# Mutating a minibinder against a Dongia PAS domain-containing protein

The target is a PAS domain-containing protein from Dongia.

Target sequence: MEILLDIPLDQVQSPLIKQFHAYWESKKHGRAMPSWQDIDPGELRLLLPNMLVVGIEHDPFRVFYRLIGTRVVQFRNELTGRYLDEITEFPEAVRQDLAKEYQLVCSRRTPTFSKDFLSTKYGNTVTFFGSIFPLSSDGDTVDRCIAVEDYEGQNPEDIAPTETKRGYGRKTQGSP

Starting binder: DLLRALESDPDFPENLRAVVLEIAAQSPEAARRYARVNGERDPDEEIEDDEEIARRLRKAVKREFGYDDQ

Folding the sequences together gives this model.
């Protein structure tokens, strides 16, 4: 199954994402988007494990991973300190799809939501919800995004090894 | 040890403590990568001391969130 992109918020079955959406809206203060300076990590303690913070560059467009929460790391590769376009262990199609998702958020200046499907070692699929929220220091140009990914009670060890080509799943524990 | 070093600074803003603990929980290598990415120092410098990693991580996080290091 492929990711469902840009779904309506009312189709997002995630209390975490809805909580951050309300928080993000509360920080707009009449602007189109909050700035990074409006974000108080003390108010987000319970969300931090599920968050990613990325920097956005323009001309050319690039996504830079600045912070990745521990819950996200459990499900994904370690990406902190890397540009998306340089993560060559992801297939190019995956890098392009991720970049397009961020480009949509940056051009629209409103959040996007997603529903993804991952194969397990047991032959079934599980779902999780994703979201990307734009931030701007000048009120116009997006210069950061906060992503929130809700894996619910899923166990990262149950994710099928083949999902690593999609940017999920870690190398086996104890690998030298 | 890194977690202890990060928790032992009474002057560090409490609202940023969750951020530093989240980064450090990944690994000391993740903390070094974050400090290098957001710091002013040599990105290739090896850091072996948990207290120094903690100091640089706290400084990098304060800078990221707009706190000046006075």
């Amino acid at each position: 199954m492929e990711i469902l992109l840009d779904i309506p918020l009312d189709q997002v079955q995630s209390p975490l994402i809805k909580q951050f959406h309300a928080y993000w809206e509360s920080k707009k203060h009449g602007r189109a988007m909050p700035s990074w300076q409006d974000i108080d990590p003390g108010e987000l303690r319970l969300l931090l494990p599920n968050m990613l913070v990325v920097g956005i560059e323009h001309d050319p467009f690039r996504v830079f991973y600045r912070l990745i929460g521990t819950r996200v790391v459990q499900f994904r590769n370690e990406l902190t300190g890397r540009y998306l376009d340089e993560i060559t262990e992801f297939p190019e199609a995956v890098r392009q799809d991720l970049a397009k998702e961020y480009q949509l958020v940056c051009s629209r200046r409103t959040p996007t939501f997603s529903k993804d499907f991952l194969s397990t070692k047991y032959g079934n699929t599980v779902t999780f919800f994703g979201s990307i929220f734009p931030l701007s220091s000048d009120g116009d140009t997006v210069d950061r995004c906060i992503a929130v990914e809700d894996y619910e009670g899923q166990n990262p060890e149950d994710i099928a090894p083949t999902e690593t080509k999609r940017g999920y799943g870690r190398k086996t524990q104890g690998s030298p | 040890d890194l977690l202890r070093a990060l928790e032992s600074d009474p002057d560090f803003p409490e609202n940023l403590r969750a951020v530093v603990l989240e980064i450090a929980a990944q690994s000391p290598e993740a903390a070094r990568r974050y400090a290098r990415v957001n710091g002013e120092r040599d990105p290739d410098e090896e850091i072996e001391d948990d207290e120094e990693i903690a100091r640089r991580l706290r400084k990098a996080v304060k800078r990221e969130f707009g706190y000046d290091d006075q």

All structures and outcomes here come from computation, not experiment.

## Asn38Trp/Phe65Val

Q: Binder Asn38 hydrogen-bonds to target Arg66, and binder Phe65 rests against target Trp36 and Pro41. Does Asn38Trp/Phe65Val reduce the binder's hold?

A: Yes, the predicted hold is greatly reduced, so the starting binder remains the working design. No reliable placement emerges. Valine may be too small to replace the aromatic ring, or tryptophan too bulky beside the arginine.

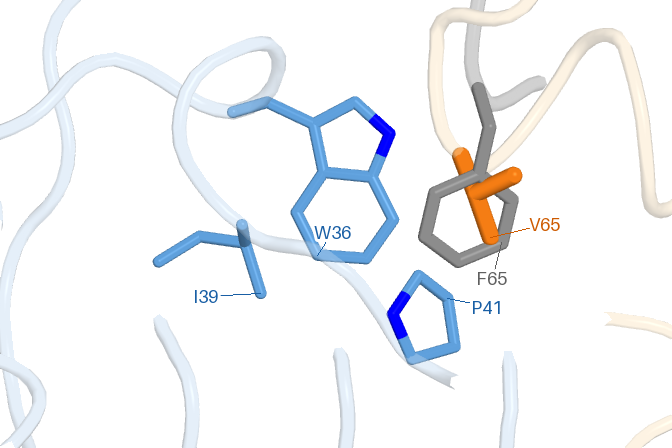
Phe65Val near target Trp36, Ile39 and Pro41, with the old side chain gray, the new orange and target residues blue. Each close-up shows one of several predicted models, with close polar atoms joined by dashes; the discussion ignores those that don't recur across predictions.

## Asn15Gln/Arg33Ala/Ala54Gly/Lys62Met

Q: Binder Asn15 hydrogen-bonds to target Asp40 and, backbone to backbone, Gly42. Binder Arg33 forms a salt bridge with target Glu78, while binder Ala54 and Lys62 lack steady contacts. Is the binder improved by Asn15Gln/Arg33Ala/Ala54Gly/Lys62Met?

A: It appears not; predicted binding worsens. The candidate's position is uncertain, but lost polar contacts or a helix loosened by glycine could be responsible.

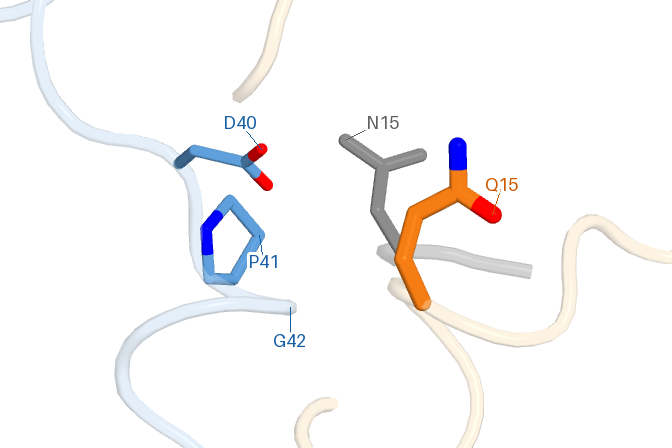
Asn15Gln beside target Asp40, Pro41 and Gly42.

## Asn15Lys/Leu16Phe

Q: Next to binder Asn15 and its hydrogen bonds, Leu16 leans on target Pro41. Will the target be bound less tightly after Asn15Lys/Leu16Phe?

A: Yes, it is predicted to be bound less tightly. No convincing complex forms, perhaps because this patch has little room for larger side chains.

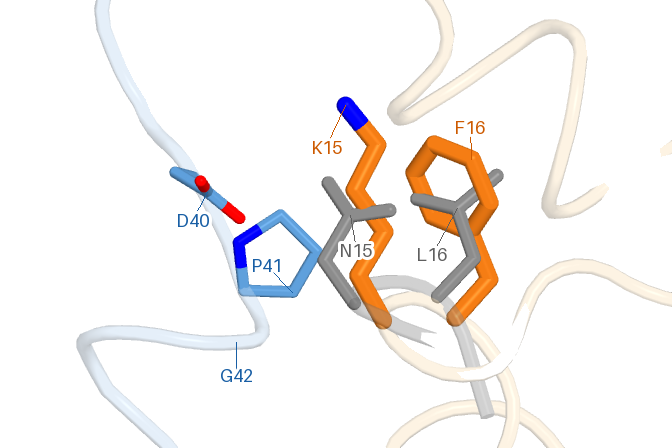
Asn15Lys/Leu16Phe beside target Asp40, Pro41 and Gly42.

## Gln26Trp/Val37Tyr

Q: Binder Gln26 hydrogen-bonds to the target's Ile68 backbone and touches its Thr70 and Val73; binder Val37 meets target Phe64. Does Gln26Trp/Val37Tyr disrupt association?

A: Yes, modelled association is disrupted. The binder's placement is unresolved. Large rings may crowd these sites, and tryptophan lacks glutamine's hydrogen-bonding amide.

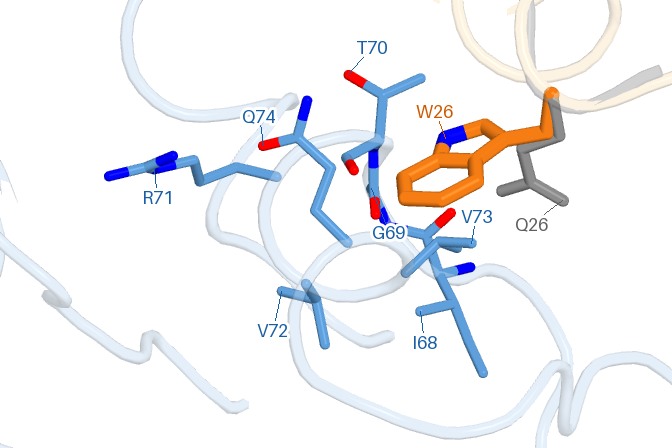
Gln26Trp laid onto the earlier design's pose, beside target Ile68 through Gln74.

## Glu22Gln/Glu48Thr

Q: Binder Glu22 lies against target Leu48, Pro49, Gly69 and Thr70, hydrogen-bonding to that threonine's side chain and backbone. Binder Glu48, in a loop, has no lasting contact. Does Glu22Gln/Glu48Thr loosen the hold?

A: No, the predicted hold becomes firmer, and this becomes the working design. Binder Gln22 keeps only the packing with target Pro49 and Thr70 and the side-chain hydrogen bond. Binder Thr48 gains no partner, and binder Ile23 loses target Leu67. These contacts do not explain the gain.

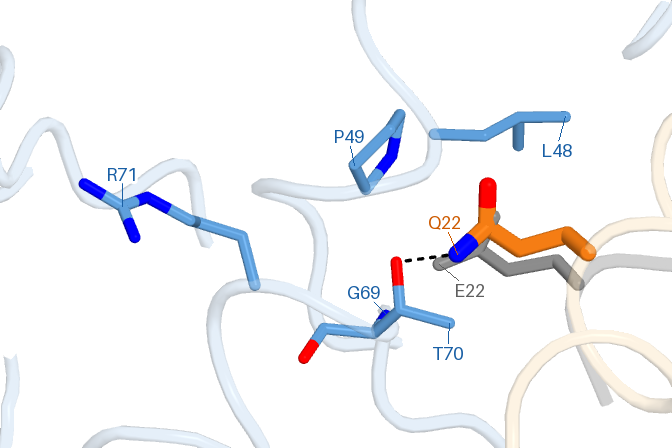
Glu22Gln among target Leu48, Pro49, Gly69 and Thr70.

## Ala18Met/Gln22Trp

Q: Binder Ala18 sits against target Arg45, and binder Gln22 against target Pro49 and Thr70. Is the binder improved by Ala18Met/Gln22Trp?

A: It appears not; predicted binding worsens sharply. There is no dependable bound structure, though added bulk could push helix 2 away from the target.

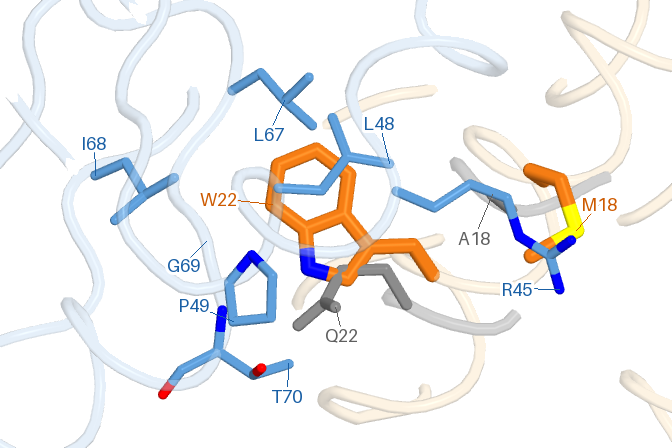
Ala18Met/Gln22Trp near target Arg45, Leu48, Pro49 and Thr70.

## Asn15Gln/Ala18Met

Q: Binder Asn15 engages target Asp40 and Gly42, while binder Ala18, a helical turn away, meets target Arg45. Will binding be less tight after Asn15Gln/Ala18Met?

A: Yes, far less tight in the prediction, with no settled placement. Both mutations appeared in earlier losing candidates, suggesting that longer side chains fit poorly here, but neither is tested alone.

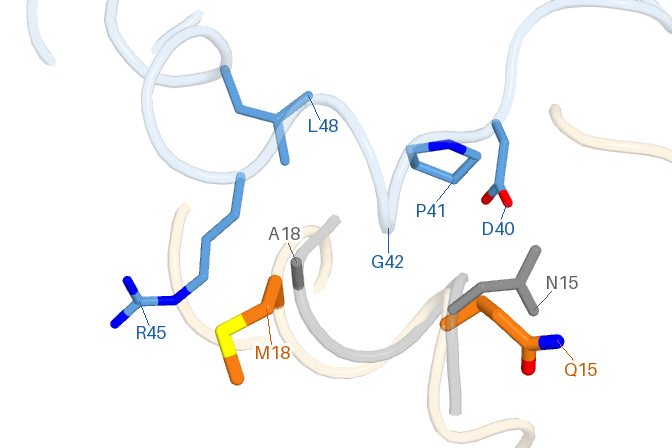
Asn15Gln/Ala18Met near target Asp40, Gly42 and Arg45.

## Gln22Glu/Gln26Asn/Arg41Leu/Pro43Glu

Q: Binder Gln22 hydrogen-bonds to target Thr70, and binder Gln26 to the target's Ile68 backbone. The binder's loop residues Arg41 and Pro43 have no steady partners. Does Gln22Glu/Gln26Asn/Arg41Leu/Pro43Glu disrupt association?

A: No, predicted association is strongly promoted, and all four mutations enter the working design. Binder Glu22 regains target Leu48, Gly69 and the Thr70 backbone bond. Binder Asn26 keeps the Ile68 bond and touches target Thr70 and Val73. A carboxylate accepts hydrogen bonds well, and the shorter amide may fit more snugly, although the loop mutations could also contribute.

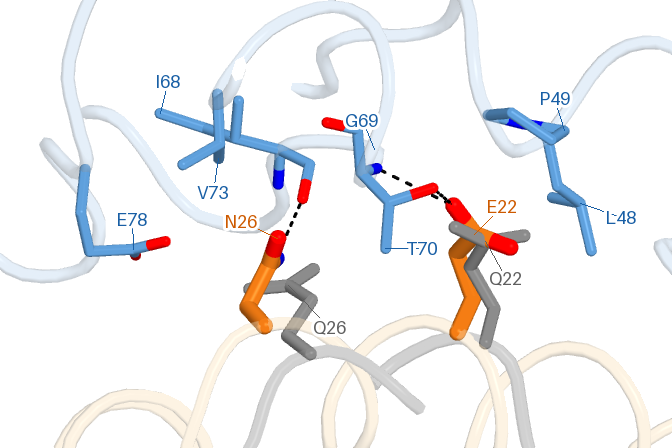
Gln22Glu/Gln26Asn with target Leu48, Ile68, Thr70 and Val73.

## Ala25Ser/Glu64Lys

Q: Binder Ala25 grazes target Thr70. In helix 4, binder Glu64 has packing and a backbone hydrogen bond with target Trp36, plus salt bridges to target Arg66 and Arg144. May I ask whether Ala25Ser/Glu64Lys reduces the hold?

A: Yes, the computed hold falls steeply. The candidate cannot be placed reliably, plausibly because lysine brings a positive charge to the arginines.

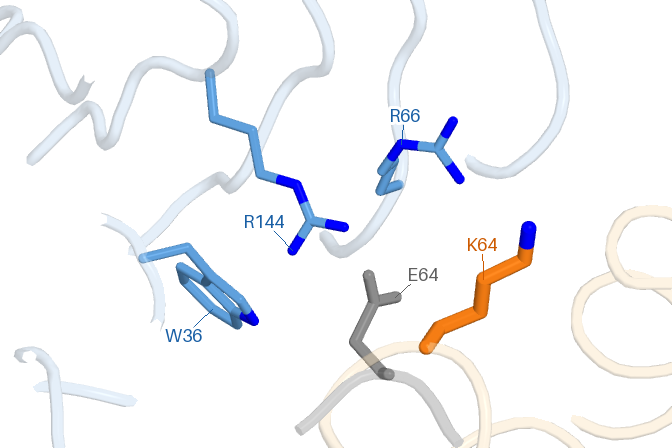
Glu64Lys beside target Trp36, Arg66 and Arg144.

## Ser8Glu/Glu64Asp

Q: Binder Ser8, in helix 1, makes no consistent contact, while binder Glu64 engages target Trp36, Arg66 and Arg144. Is the binder improved by Ser8Glu/Glu64Asp?

A: It appears so; predicted binding improves, and the working design takes both mutations. Binder Asp64 preserves those interactions, and Glu8 stays off the interface. The shorter acid may give up less flexibility on binding, but the contacts cannot say which mutation helps.

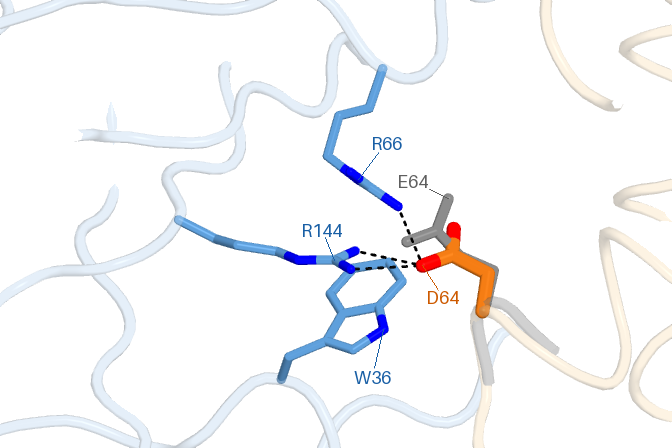
Glu64Asp beside target Trp36, Arg66 and Arg144.

## Asn15Met/Ala25Pro/Val37Ile/Phe65Met

Q: Binder Asn15 bonds to target Asp40 and Gly42, and binder Ala25 skims target Thr70. Binder Val37 now meets target Phe64 and Arg66, while binder Phe65 covers target Trp36 and Pro41. Will the target be bound less tightly after Asn15Met/Ala25Pro/Val37Ile/Phe65Met?

A: Yes, much less tightly, as modelled. Binder Met15 loses the hydrogen bonds, and binder Met65 and Leu16 both lose target Pro41. Binder Ile37 keeps its partners, while Pro25 reaches target Thr80. The losses, perhaps with proline distorting helix 2, seem to outweigh new contacts along that helix.

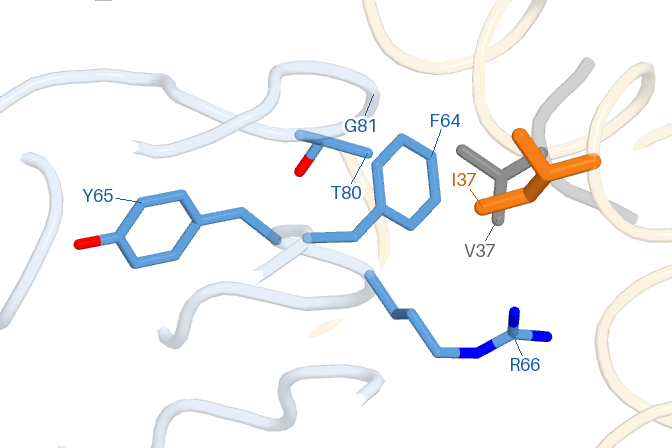
Val37Ile near target Phe64, Arg66 and Thr80.

## Ala18Arg/Ile23Met/Ala30Ile/Val37Gln

Q: Binder Ala18 now only brushes target Arg45 and Leu48, as binder Ala30 does target Glu78. Binder Ile23 meets target Leu67, and binder Val37 target Phe64 and Arg66. Does Ala18Arg/Ile23Met/Ala30Ile/Val37Gln disrupt association?

A: Yes, predicted association is severely disrupted. Yet binder Arg18 and Gln37 add hydrogen bonds to the target backbone at Arg45 and Arg66, respectively. Binder Ile30 packs against target Glu78 and Thr80, and binder Met23 keeps its partner. The cost may be repulsion between binder Arg18 and target Arg45, or packing lost by binder Glu22 and Asp64. Extra contacts need not make a better design.

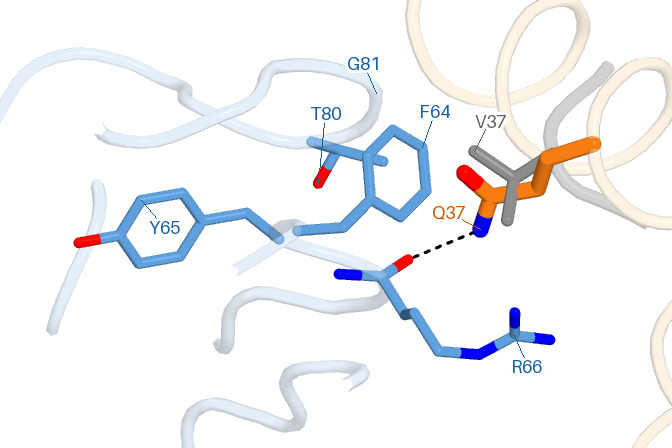
Val37Gln near target Phe64, Arg66 and Thr80.

## Ile23Val/Arg33Tyr

Q: Binder Ile23 presses against target Leu67, and binder Arg33 now rests on target Thr80. Does Ile23Val/Arg33Tyr weaken the hold?

A: Yes, the expected hold is reduced. Binder Tyr33 contacts target Glu78 and Thr80, but binder Val23 scarcely reaches target Leu67, and binder Val19 loses target Leu48. Looser hydrophobic packing is a likely cause.

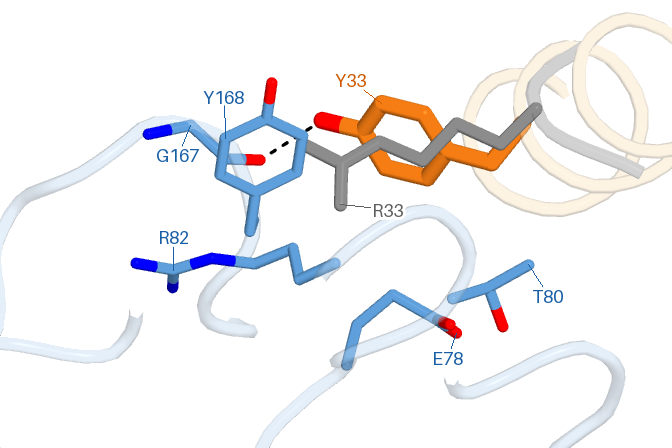
Arg33Tyr near target Glu78, Thr80 and Arg82.

## Arg33Asn/Gly66Gln

Q: Binder Arg33 touches target Thr80, while the binder's loop residue Gly66 just reaches target Gln37. Is the binder improved by Arg33Asn/Gly66Gln?

A: It appears not; predicted binding is about the same, and the working design stays. Binder Asn33 retains target Thr80, binder Gln66 hydrogen-bonds to target Gln37, and binder Ala30 settles against target Glu78. The new bond may merely replace one to water.

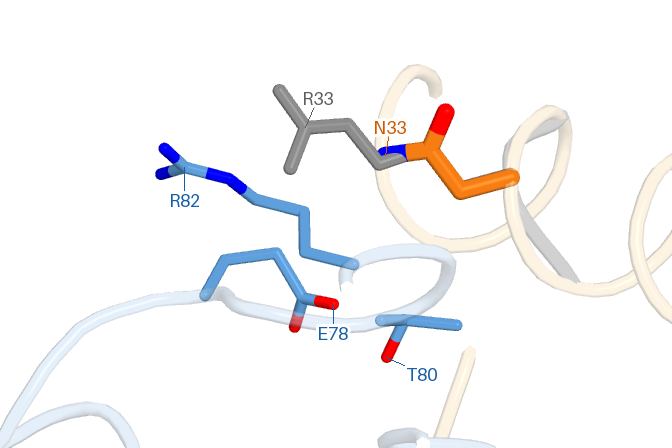
Arg33Asn near target Glu78, Thr80 and Arg82.

## Glu14Leu/Leu16Glu

Q: Binder Glu14 lightly touches target Arg45, and binder Leu16 lies on target Pro41. Will binding be less tight after Glu14Leu/Leu16Glu?

A: Yes, it is predicted to be less tight. Neither new residue holds a contact, binder Asn15 loses its hydrogen bonds, and binder Val19 leaves target Leu48. A charge probably suits the nonpolar proline ring poorly, unsettling this end of helix 2.

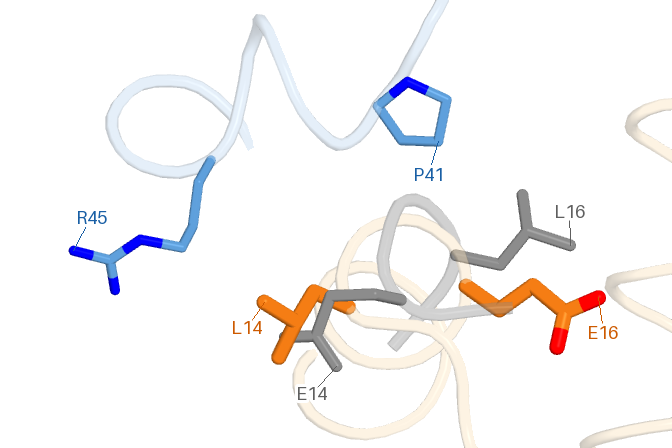
Glu14Leu/Leu16Glu beside target Pro41 and Arg45.

## Ala25Met/Tyr34Arg

Q: Binder Ala25 grazes target Thr70, and binder Tyr34, in helix 3, lies against target Leu67. Does Ala25Met/Tyr34Arg disrupt association?

A: Yes, computed association suffers greatly. Both new residues keep the old contacts, which leaves the drop unexplained. Possibly a charged arginine is a poor substitute for a ring beside leucine.

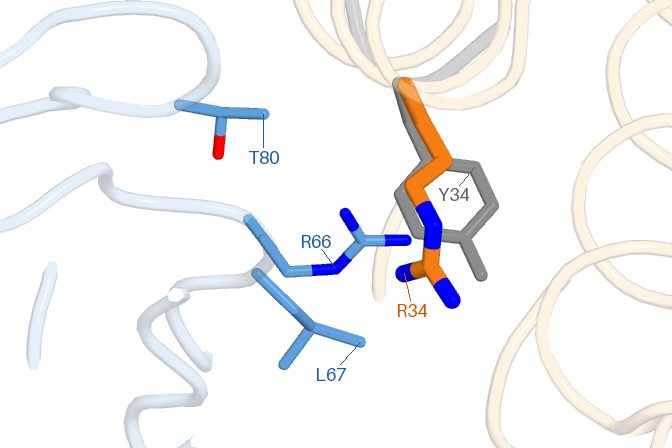
Tyr34Arg near target Arg66, Leu67 and Thr80.

## What the target wants

The best design is the Ser8Glu/Glu64Asp candidate. Predicted to bind far better than the start, it carries Ser8Glu/Gln26Asn/Arg41Leu/Pro43Glu/Glu48Thr/Glu64Asp.

Final binder: DLLRALEEDPDFPENLRAVVLEIAANSPEAARRYARVNGELDEDEEITDDEEIARRLRKAVKRDFGYDDQ

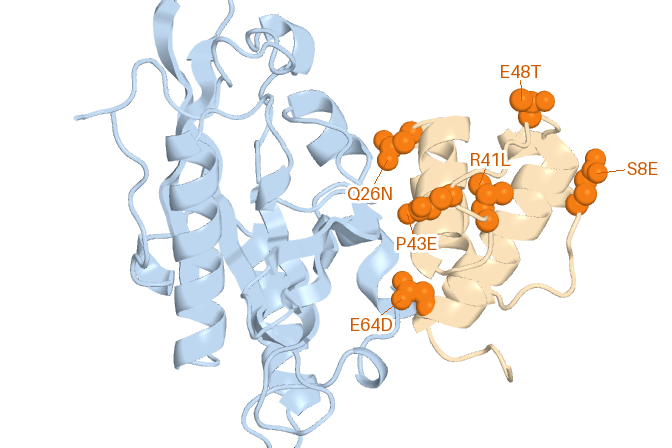
The final complex, with the target pale blue, the binder pale orange and side chains that differ from the start as orange spheres.

Mutations always came in groups, so preferences at single positions are inferences. In binder helix 2, the predictions favor hydrogen-bonding residues: Asn15 for target Asp40 and Gly42, Glu22 for target Thr70 (glutamine also serves), and Asn26 for the target's Ile68 backbone. In helix 4, they favor an acid at position 64, possibly best as aspartate, facing target Arg66 and Arg144.

They also favor nonpolar or aromatic packing: binder Leu16, Val19 and Phe65 around target Pro41, with Phe65 also on target Trp36; binder Ile23 and Tyr34 on target Leu67; and binder Val37 on target Phe64. Binder Asn38 adds a hydrogen bond to target Arg66, while binder position 33 seems more tolerant of change.

On the binder, the predictions disfavor positive charge at 18, 34 or 64, an acid at 16, longer side chains at 15 or 18, tryptophan at 22, 26 or 38, and smaller residues at 23 or 65.